The surface covered by the binder, an antibody Fv, took in the amino-terminal tail, a helix end and several strands of its target, a YhbY family RNA-binding protein from the DPANN group. Structures and outcomes alike were computed, with a prediction rather than an experiment deciding each comparison.

Target: MNLFAAKFQIGKQGVTDGVINSLNNAMKSHRQVRVSVLKSATRNREELKKIAENLKNKIKYKTSCRVIGYTIILIKTK

Starting design: VH: QVQLQQSGAELAKPGASVNLSCKASGYTDTIIYTHWVKQRPGQGLEWIGYIALGFGVTSYNQQFKDKATLTADKSSSTAYMQLSRLTYEDSSVYYCARIEIPIDDDDGVEVVWGTGTTVTVSS VL: DVLMTQIPLSLPVSLGDQASISCRSSQNLINSDGENALEWYLQKPGQSPKLLIYKASNRYSGVPDRFSGSGSGTDFTLKISRVEAEDLGVYYCFQDYQDSRTFGSGTKLEIK

Co-folded model of the target and the binder:
């Protein structure tokens, strides 16, 4: 019953094709993914929101997205 | 600990609608998923769907997508299920279950079930 | 749709016996991180269901160690090493693979 989320991190390199491919693969079997944005990536809240929108727009699944602290939470819609 | 309080028994006529509620009695930092499950008398469990509180995301069993509508109110920590166009086959106990997954910790999932709401459809 | 077949449908036992319940899935339940999307629930008479096992083999908090889950892919087993009176009820397997969610038909554990 949606007991677990897949976990990912974003560091200095930001949103790479590798991150997007990993998220798309995990979303085959997980309804929720969580992306921790490391301090090495950003500490700026506006940059964090921009990263969240970038992830949402680049992944192949439609999602609802929220940022809580420095963690981006994506839940597949549908 | 956290307990899910479900609304009281419903008696309805065929063709009507009923609204069921499922409310936590304690505090949680985040309520991620509320699932709904049907059980006819003497029968097994049927998964209806879930709603992700605060995200507005729903998912439905195909068999229930024209029967059940799931909503939630984050401020009151309450999930709702409307059953529409009721028939005698909708007479059942309906359970809710809340699944909460901590965001910042490797702590395990918390799973809390409600006590069930009996719906009786009768002429 | 994923079919979940449970065997047996009814399992009469004496207290202190070992019990074994089988669940078979029509599809492989191993997700992208190598974990099985399979759970076990117990519904005691007159009660709501309760989680026992998740990821096929992990006991939920507060579940006695006499309960053990095993199996992978399509074939899963729940074992109870020494049945107690509080273990009586209906056991359900549940799959949560991708966009599908299905309960098994249930196995009633009851006194002989």
């Amino acid at each position: 019953m949606n007991l677990f989320a897949a976990k990912f991190q974003i560091g200095k390199q930001g949103v790479t094709d590798g991150v997007i491919n990993s998220l798309n693969n995990a979303m085959k079997s997980h309804r929720q993914v969580r992306v921790s944005v490391l301090k090495s990536a950003t500490r700026n809240r506006e940059e964090l929101k921009k990263i969240a929108e970038n992830l949402k727009n680049k992944i192949k699944y439609k999602t609802s997205c929220r940022v809580i602290g420095y963690t981006i939470i994506l839940i597949k819609t549908k | 600990q956290v307990q899910l309080q479900q609304s009281g028994a419903e008696l309805a006529k065929p063709g009507a609608s009923v609204n069921l509620s499922c409310k936590a009695s304690g505090y949680t930092d985040t309520i991620i998923y509320t699932h709904w499950v049907k059980q006819r008398p003497g029968q097994g469990l049927e998964w209806i769907g879930y709603i992700a509180l605060g995200f507005g995301v729903t998912s439905y069993n195909q068999q229930f997508k024209d029967k059940a509508t799931l909503t939630a109110d984050k401020s009151s920590s309450t999930a709702y299920m409307q059953l529409s166009r009721l028939t005698y086959e909708d007479s059942s106990v309906y359970y809710c279950a809340r699944i909460e997954i901590p965001i910042d910790d490797d702590d395990g999932v918390e799973v809390v079930w409600g006590t069930g709401t009996t719906v009786t459809v009768s002429s | 749709d994923v079919l979940m077949t449970q065997i047996p449908l009814s399992l009469p036992v004496s207290l202190g016996d070992q019990a074994s319940i089988s669940c078979r899935s029509s599809q492989n339940l191993i997700n992208s991180d190598g974990e099985n999307a399979l759970e076990w629930y117990l519904q005691k008479p007159g009660q709501s269901p309760k989680l026992l096992i998740y990821k096929a083999s992990n006991r939920y908090s507060g579940v006695p160690d006499r309960f053990s889950g095993s199996g992978s892919g399509t074939d899963f087993t729940l074992k109870i090493s020494r049945v107690e009176a509080e273990d009586l009820g209906v056991y359900y397997c549940f799959q949560d693979y991708q966009d599908s969610r299905t309960f098994g038909s249930g196995t009633k554990l009851e006194i002989k």

Binder residues are marked HC (heavy chain) or LC (light chain) and numbered sequentially along each chain; unmarked residues are the target's. Edits were carried forward only when a variant beat the best design so far.

## Variant 1

HC Val57His/Pro102Tyr replaced a valine resting on Ile75 and Thr77 and a proline whose backbone hydrogen-bonded to Arg34. With these edits, predicted affinity fell sharply. No reliable pose emerged; either larger ring may have crowded the interface.

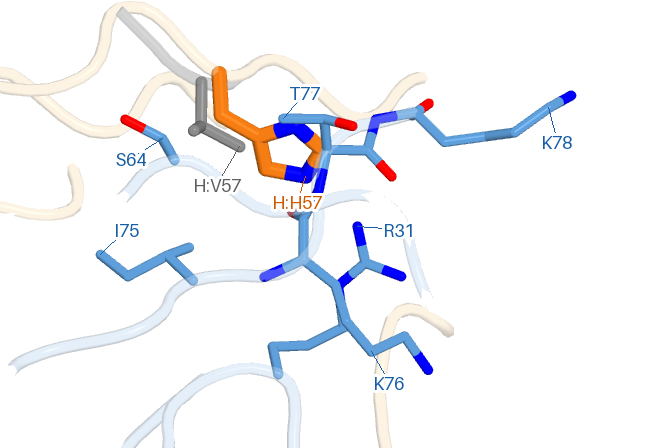
HC Val57His near Ile75 and Thr77, with the old side chain gray, the new one orange and target residues blue. Only one of the repeated predictions is pictured each time, with dashes for its possible hydrogen bonds; a bond that most other predictions lack is treated as absent in the text.

## Variant 2

HC Val57Met and LC Phe94Asn altered contacts with Ile75 and Thr77, and with Met1, respectively. The variant seemed, in prediction, to bind far less strongly than the starting design. Its placement was uncertain, but asparagine plausibly made a poor partner for the nonpolar Met1.

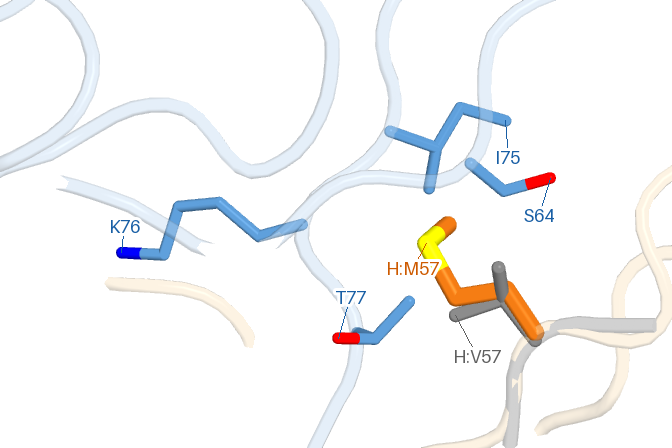
HC Val57Met beside Ile75 and Thr77.

## Variant 3

HC Tyr33Phe/Tyr50Asn changed two tyrosines that lay against Asn2 and hydrogen-bonded to Gln32 and Arg31, respectively. LC Lys55Ala/Gln98Glu changed residues touching Phe4 and Lys28. Of the two designs, the starting one was by far the better predicted binder. The variant found no dependable pose, perhaps because both tyrosine hydroxyls were gone.

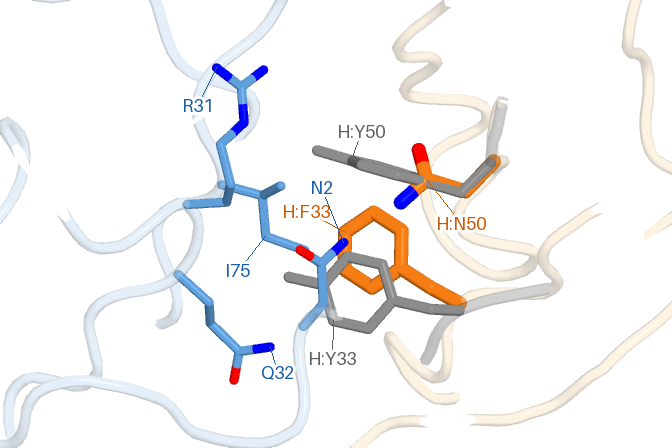
HC Tyr33Phe/Tyr50Asn near Asn2, Arg31 and Gln32.

## Variant 4

HC Tyr33Ile/Phe55Tyr/Asp105Trp came with LC Phe94Tyr. HC Tyr33 had touched Asn2 and Gln32, HC Phe55 lay across Ser64, Arg66, Ile73 and Ile75, HC Asp105 had no steady partner, and LC Phe94 met Met1. These edits left the starting design much the stronger predicted binder. With no trustworthy pose, the cause could not be singled out.

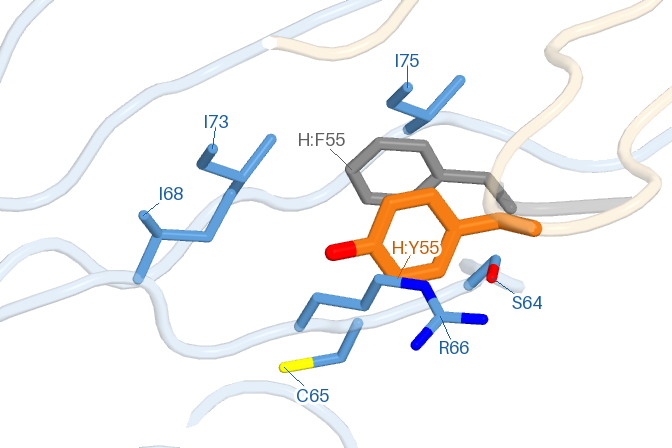
HC Phe55Tyr among Ser64, Arg66, Ile73 and Ile75.

## Variant 5

HC Gly54Asp/Ile101Ser and LC Asp33Tyr/Tyr54Phe replaced residues contacting, in order, Arg66, Leu3 and Arg34, His30, and Phe4. Predicted binding held. HC Asp54 formed a salt bridge with Arg66, HC Ser101 hydrogen-bonded to Arg34, LC Tyr33 covered Ala6, Ala26 and His30, and LC Phe54 met Leu3 and Phe4. These gains may have offset the lost isoleucine packing.

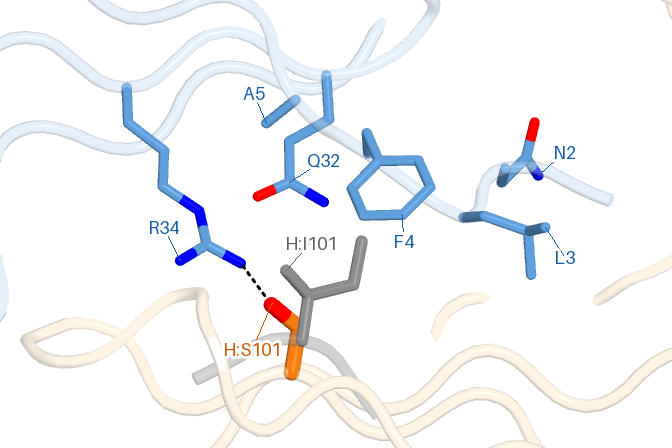
HC Ile101Ser near Leu3 and Arg34.

## Variant 6

HC Glu100Pro/Ile103Val changed a residue without a steady partner and one touching Ile68, Thr71 and Ile73. LC Asp33Ser/Arg101Asp changed a hydrogen-bond partner of His30 and an arginine bonded to Asn2 but close to Arg31. With these edits, predicted affinity rose, and all were kept.

HC Val103 retained only Ile68, HC Pro100 stayed clear of the target, and LC Ser33 still bonded to His30. LC Asp101 formed a salt bridge with Arg31. Turning repulsion into attraction was the likeliest benefit, although no variant isolated it.

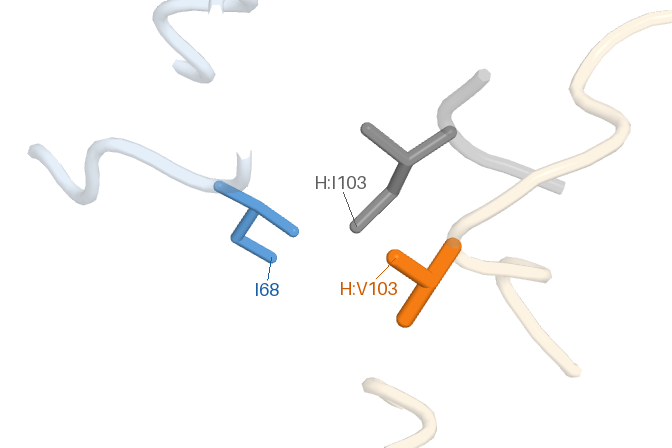
HC Ile103Val beside Ile68.

## Variant 7

HC Thr34Ile/Ile99Val changed a threonine with no steady target contact and an isoleucine against Met1 and Leu3. The variant appeared, in prediction, to bind far more strongly than the best design so far, and replaced it.

HC Val99 kept only Leu3, and HC Ile34 remained out of contact. Nearby, HC Ile101 reached Ile75, and HC Pro102 settled against Phe4 and Gln32. The pair may have reseated the third HC binding loop, an indirect gain that neither edit could claim alone.

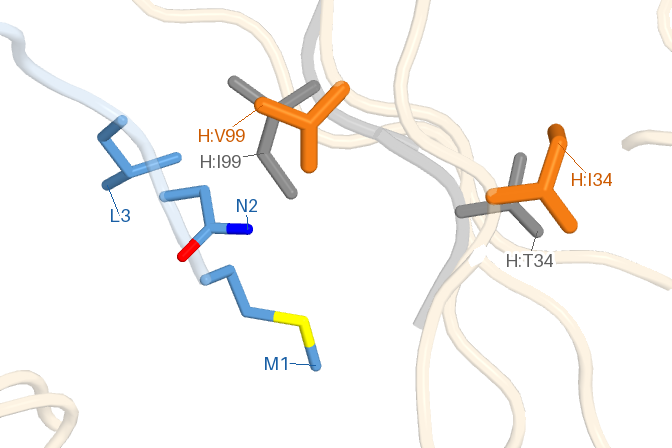
HC Thr34Ile/Ile99Val near Met1, Asn2 and Leu3.

## Variant 8

HC Phe55Tyr/Asp104Leu/Asp105Asn came with LC Asp101Ile. HC Phe55 lay on the strands, HC Asp104 bonded to Arg34 through its backbone, and HC Asp105 and LC Asp101 formed salt bridges with Arg34 and Arg31. Of the two designs, the best so far was predicted to bind much better. No credible pose formed, possibly because so much negative charge was removed opposite arginines.

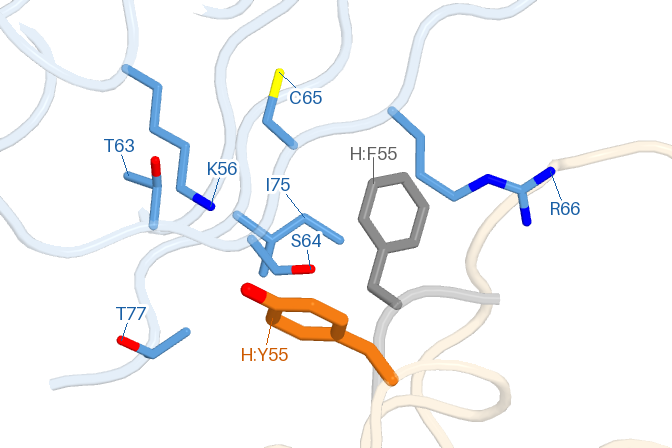
HC Phe55Tyr near Ser64, Arg66 and Ile75.

## Variant 9

HC Asp29Leu/Asp104Ser replaced one aspartate without a steady partner and another whose backbone bonded to Arg34. With these edits, the best design so far was roughly matched in predicted binding. HC Leu29 found no partner, and HC Ser104 kept the bond, which evidently needed no carboxylate.

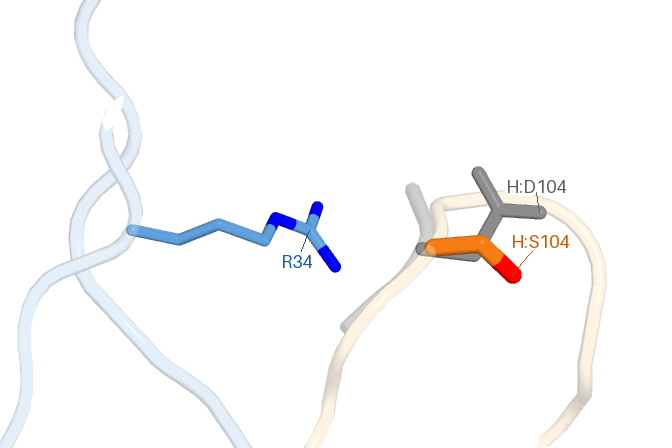
HC Asp104Ser beside Arg34.

## Variant 10

HC Ile101Leu/Asp105Leu and LC Asp99Asn/Asp101Phe altered a contact with Ile75 and salt bridges to Arg34, Lys76 and Arg31, respectively. Predicted binding worsened greatly. The variant could not be placed with confidence, and stripping acids from this basic surface was a likely cause.

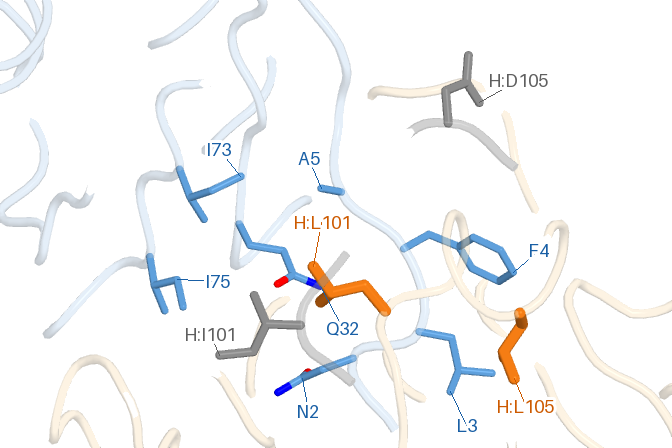
HC Ile101Leu/Asp105Leu near Phe4, Gln32 and Ile75.

## Variant 11

In HC Ile31Tyr/Leu53Pro/Asp104Ser/Val109Pro, the old residues had touched, in order, Ile68, nothing steadily, Arg34, and Leu3 and Phe4. With these edits, predicted affinity rose, and all were carried forward.

The new residues kept the same partners, while HC Val103 regained Ile73. The contacts explained little, though the prolines may have stiffened their loops. HC Asp104Ser had been part of a neutral pair, making it a less likely source of the gain.

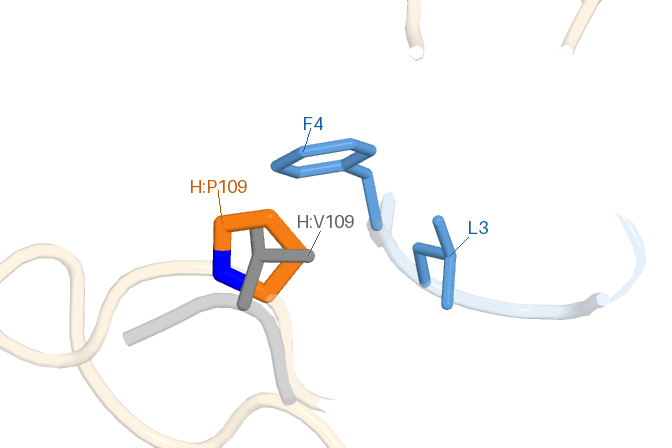
HC Val109Pro against Leu3 and Phe4.

## Variant 12

LC Ser33Asp/Asp99Glu changed a serine bonded to His30 and an aspartate that paired with Lys76 and bonded to Arg31 through its backbone. The variant seemed, in prediction, to bind about as strongly as the best design so far. LC Asp33 only grazed His30, but LC Glu99 preserved the Lys76 salt bridge, suggesting that side-chain length mattered little there.

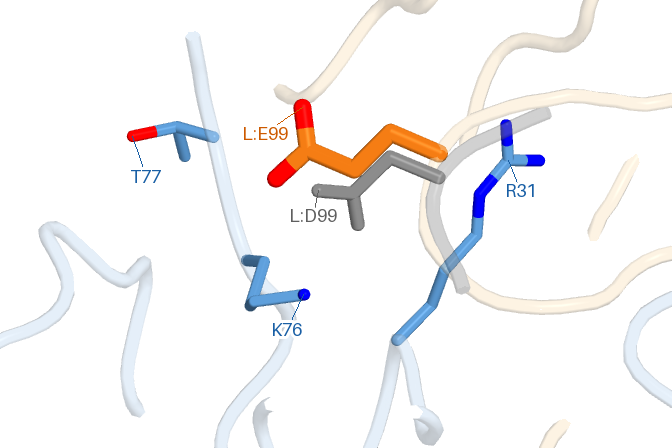
LC Asp99Glu near Arg31 and Lys76.

## Variant 13

HC Val57Trp/Ile101Thr replaced a valine on Ile75 and an isoleucine that by then only brushed Gln32, Ile73 and Ile75. Of the two designs, the best so far was by far the stronger predicted binder. No reliable pose emerged. Since serine had been tolerated at HC 101 in an earlier design, suspicion fell on the bulky tryptophan.

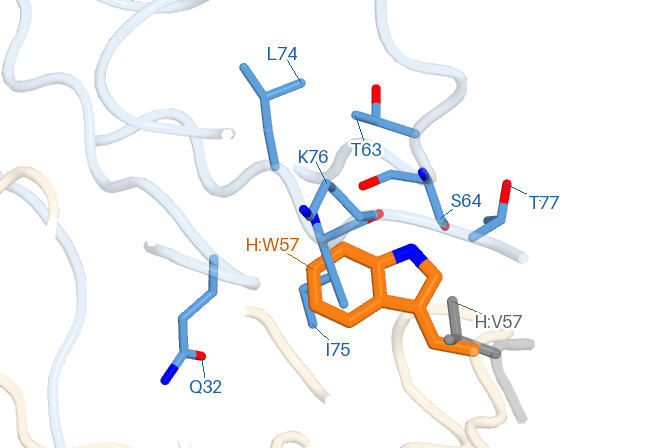
HC Val57Trp near Ile75 and Thr77.

## Variant 14

HC Tyr33Lys/Gly54Arg/Thr58Gly came with LC Asn31Ser. HC Tyr33 had lain against Asn2, Gln32 and Ile75, HC Gly54 bonded to Arg66, HC Thr58 had no steady partner, and LC Asn31 touched His30. These edits left the best design so far well ahead in predicted binding.

HC Lys33 bonded only to the Asn2 backbone, and HC Arg54 kept the backbone bond to Arg66. HC Gly58 grazed Thr77, and LC Ser31 bonded to His30. Losing the ring and adding positive charge probably both hurt.

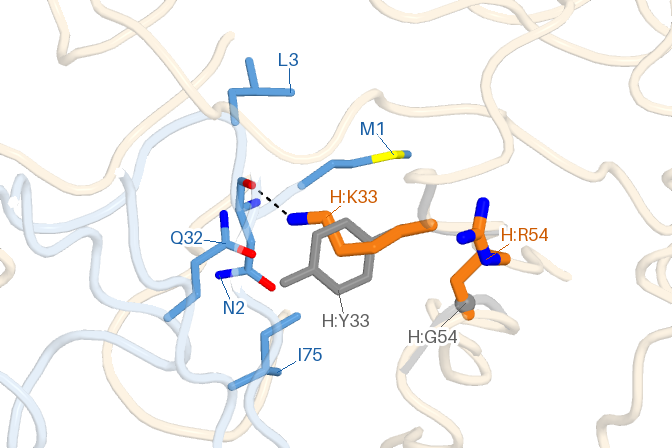
HC Tyr33Lys/Gly54Arg, with Asn2, Gln32 and Ile75.

## Variant 15

HC Gly56Leu/Thr58Leu/Asp105Asn came with LC Phe94Tyr. HC Gly56 had grazed Arg66, HC Thr58 had no steady partner, HC Asp105 paired with Lys7 and Arg34, and LC Phe94 met Met1. Predicted binding held.

The leucines only skimmed Arg66 and Thr77, HC Asn105 hydrogen-bonded to Arg34, and LC Tyr94 stayed on Met1. The HC 105 charge thus seemed dispensable here, and LC Phe94Tyr an unlikely culprit in variant 4.

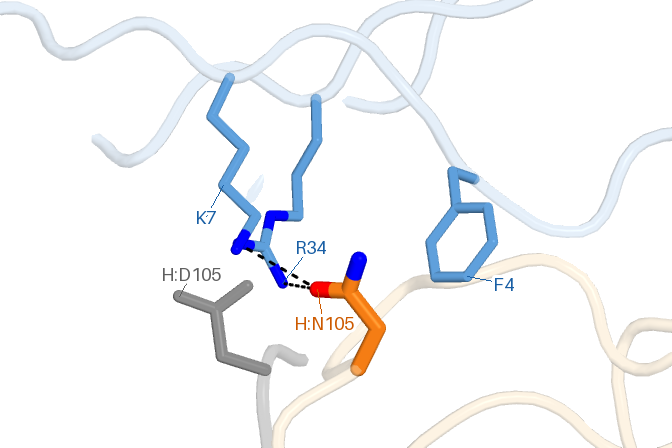
HC Asp105Asn near Lys7 and Arg34.

## Variant 16

HC Tyr50Arg/Pro102Val replaced a tyrosine on Asn2 and Arg31 and a proline on Phe4, Ala5 and Gln32. LC Gln98Glu/Ser100Tyr changed a backbone partner and a glancing neighbour of Arg31. With these edits, predicted affinity fell.

HC Arg50 bonded to Asn2 but sat near Arg31, which lost its salt bridge to LC Asp101. HC Val102 only brushed Leu3 and Arg34, and neither new LC residue held a contact. Repulsion and looser packing were plausible causes.

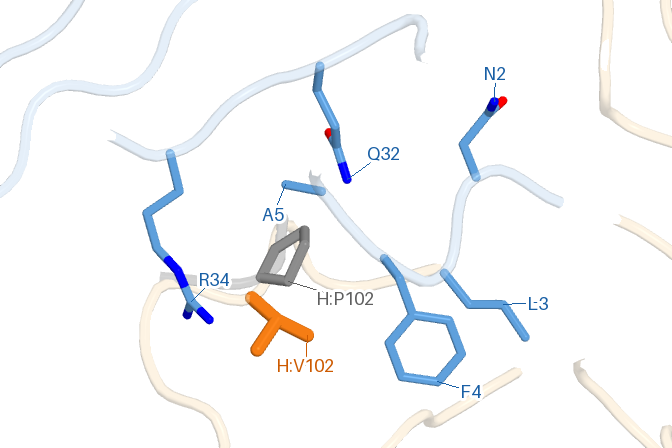
HC Pro102Val near Phe4, Ala5 and Gln32.

## Variant 17

HC Tyr31Lys/Phe55Ile/Pro102Met and LC Ser33Val changed residues contacting, in order, Ile68, the strands around Ile73, the Phe4 region, and His30. The variant seemed, in prediction, to bind far less strongly than the best design so far.

HC Lys31 still met Ile68, but HC Ile55 lost Ile73 and the backbone bond to Ser64. HC Met102 kept only Phe4, and LC Val33 touched His30 without a hydrogen bond. The fit had probably loosened in several places.

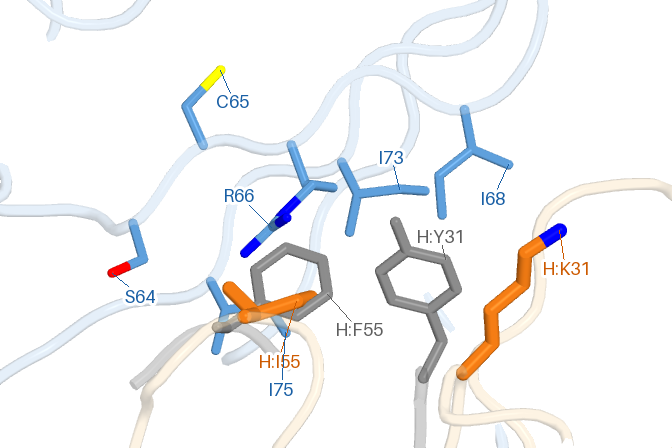
HC Tyr31Lys/Phe55Ile near Arg66, Ile68 and Ile73.

## Variant 18

HC Tyr50Arg/Ser104Phe changed residues contacting Asn2 and Arg31, and Arg34. LC Ser32Leu/Tyr54Asn changed a serine bonded to Ser29 and His30 and a tyrosine on Phe4. Of the two designs, the best so far was much the better predicted binder.

HC Arg50 again faced Arg31, while HC Phe104 kept its backbone bond. LC Leu32 touched Ala26 and His30 without hydrogen bonds, and LC Asn54 scarcely reached Phe4. These losses likely compounded the repulsion.

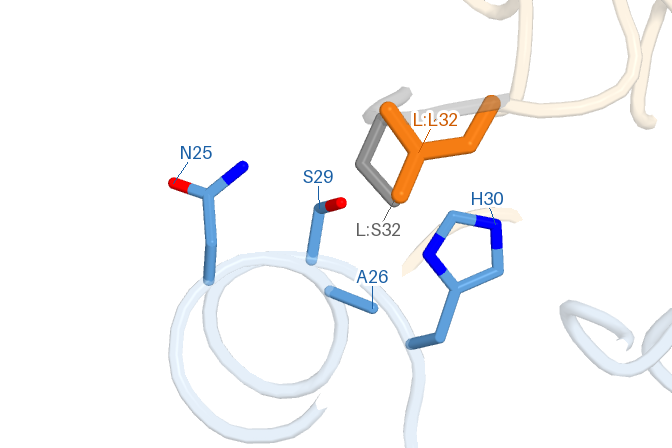
LC Ser32Leu near Ala26, Ser29 and His30.

## What the predictions favored

The best design overall was variant 11, which also carried the edits of variants 6 and 7. It had a confidently modelled interface and was predicted to bind far better than the starting design.

Final design: VH: QVQLQQSGAELAKPGASVNLSCKASGYTDTYIYIHWVKQRPGQGLEWIGYIAPGFGVTSYNQQFKDKATLTADKSSSTAYMQLSRLTYEDSSVYYCARVPIPVSDDDGPEVVWGTGTTVTVSS VL: DVLMTQIPLSLPVSLGDQASISCRSSQNLINSSGENALEWYLQKPGQSPKLLIYKASNRYSGVPDRFSGSGSGTDFTLKISRVEAEDLGVYYCFQDYQDSDTFGSGTKLEIK

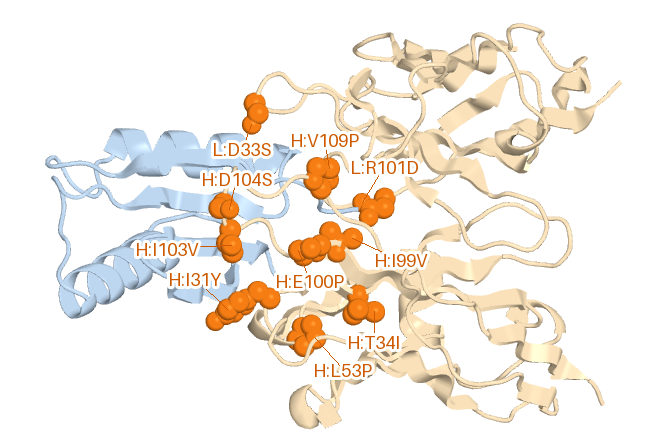
The final complex, with the target pale blue, the binder pale orange and side chains changed from the start as orange spheres.

Because edits came in groups, preferences at single positions remained inferences. The predictions favored enclosing the target's tail: HC His35, HC Trp113, LC Tyr41 and an aromatic ring at LC 94 surrounded Met1, while LC Glu39 and LC Asp96 bonded to its backbone. Leu3 and Phe4 suited compact nonpolar partners in HC Val99, Pro102 and Pro109, with a ring at LC 54.

Tyrosines at HC 33 and HC 50 covered Asn2, and HC Phe55 and HC Val57 fitted the strands around Ile75. Every variant replacing one of these, or HC Pro102, had weaker predicted binding.

Along the basic rim, the predictions favored acids at LC 101 for Arg31 and LC 99 for Lys76, and a hydrogen-bonding group at HC 105 for Arg34. Serines at LC 32 and LC 33 suited His30. They weighed against bulk at HC 57, removing several acids together, and positive charge near Arg31 or Arg66.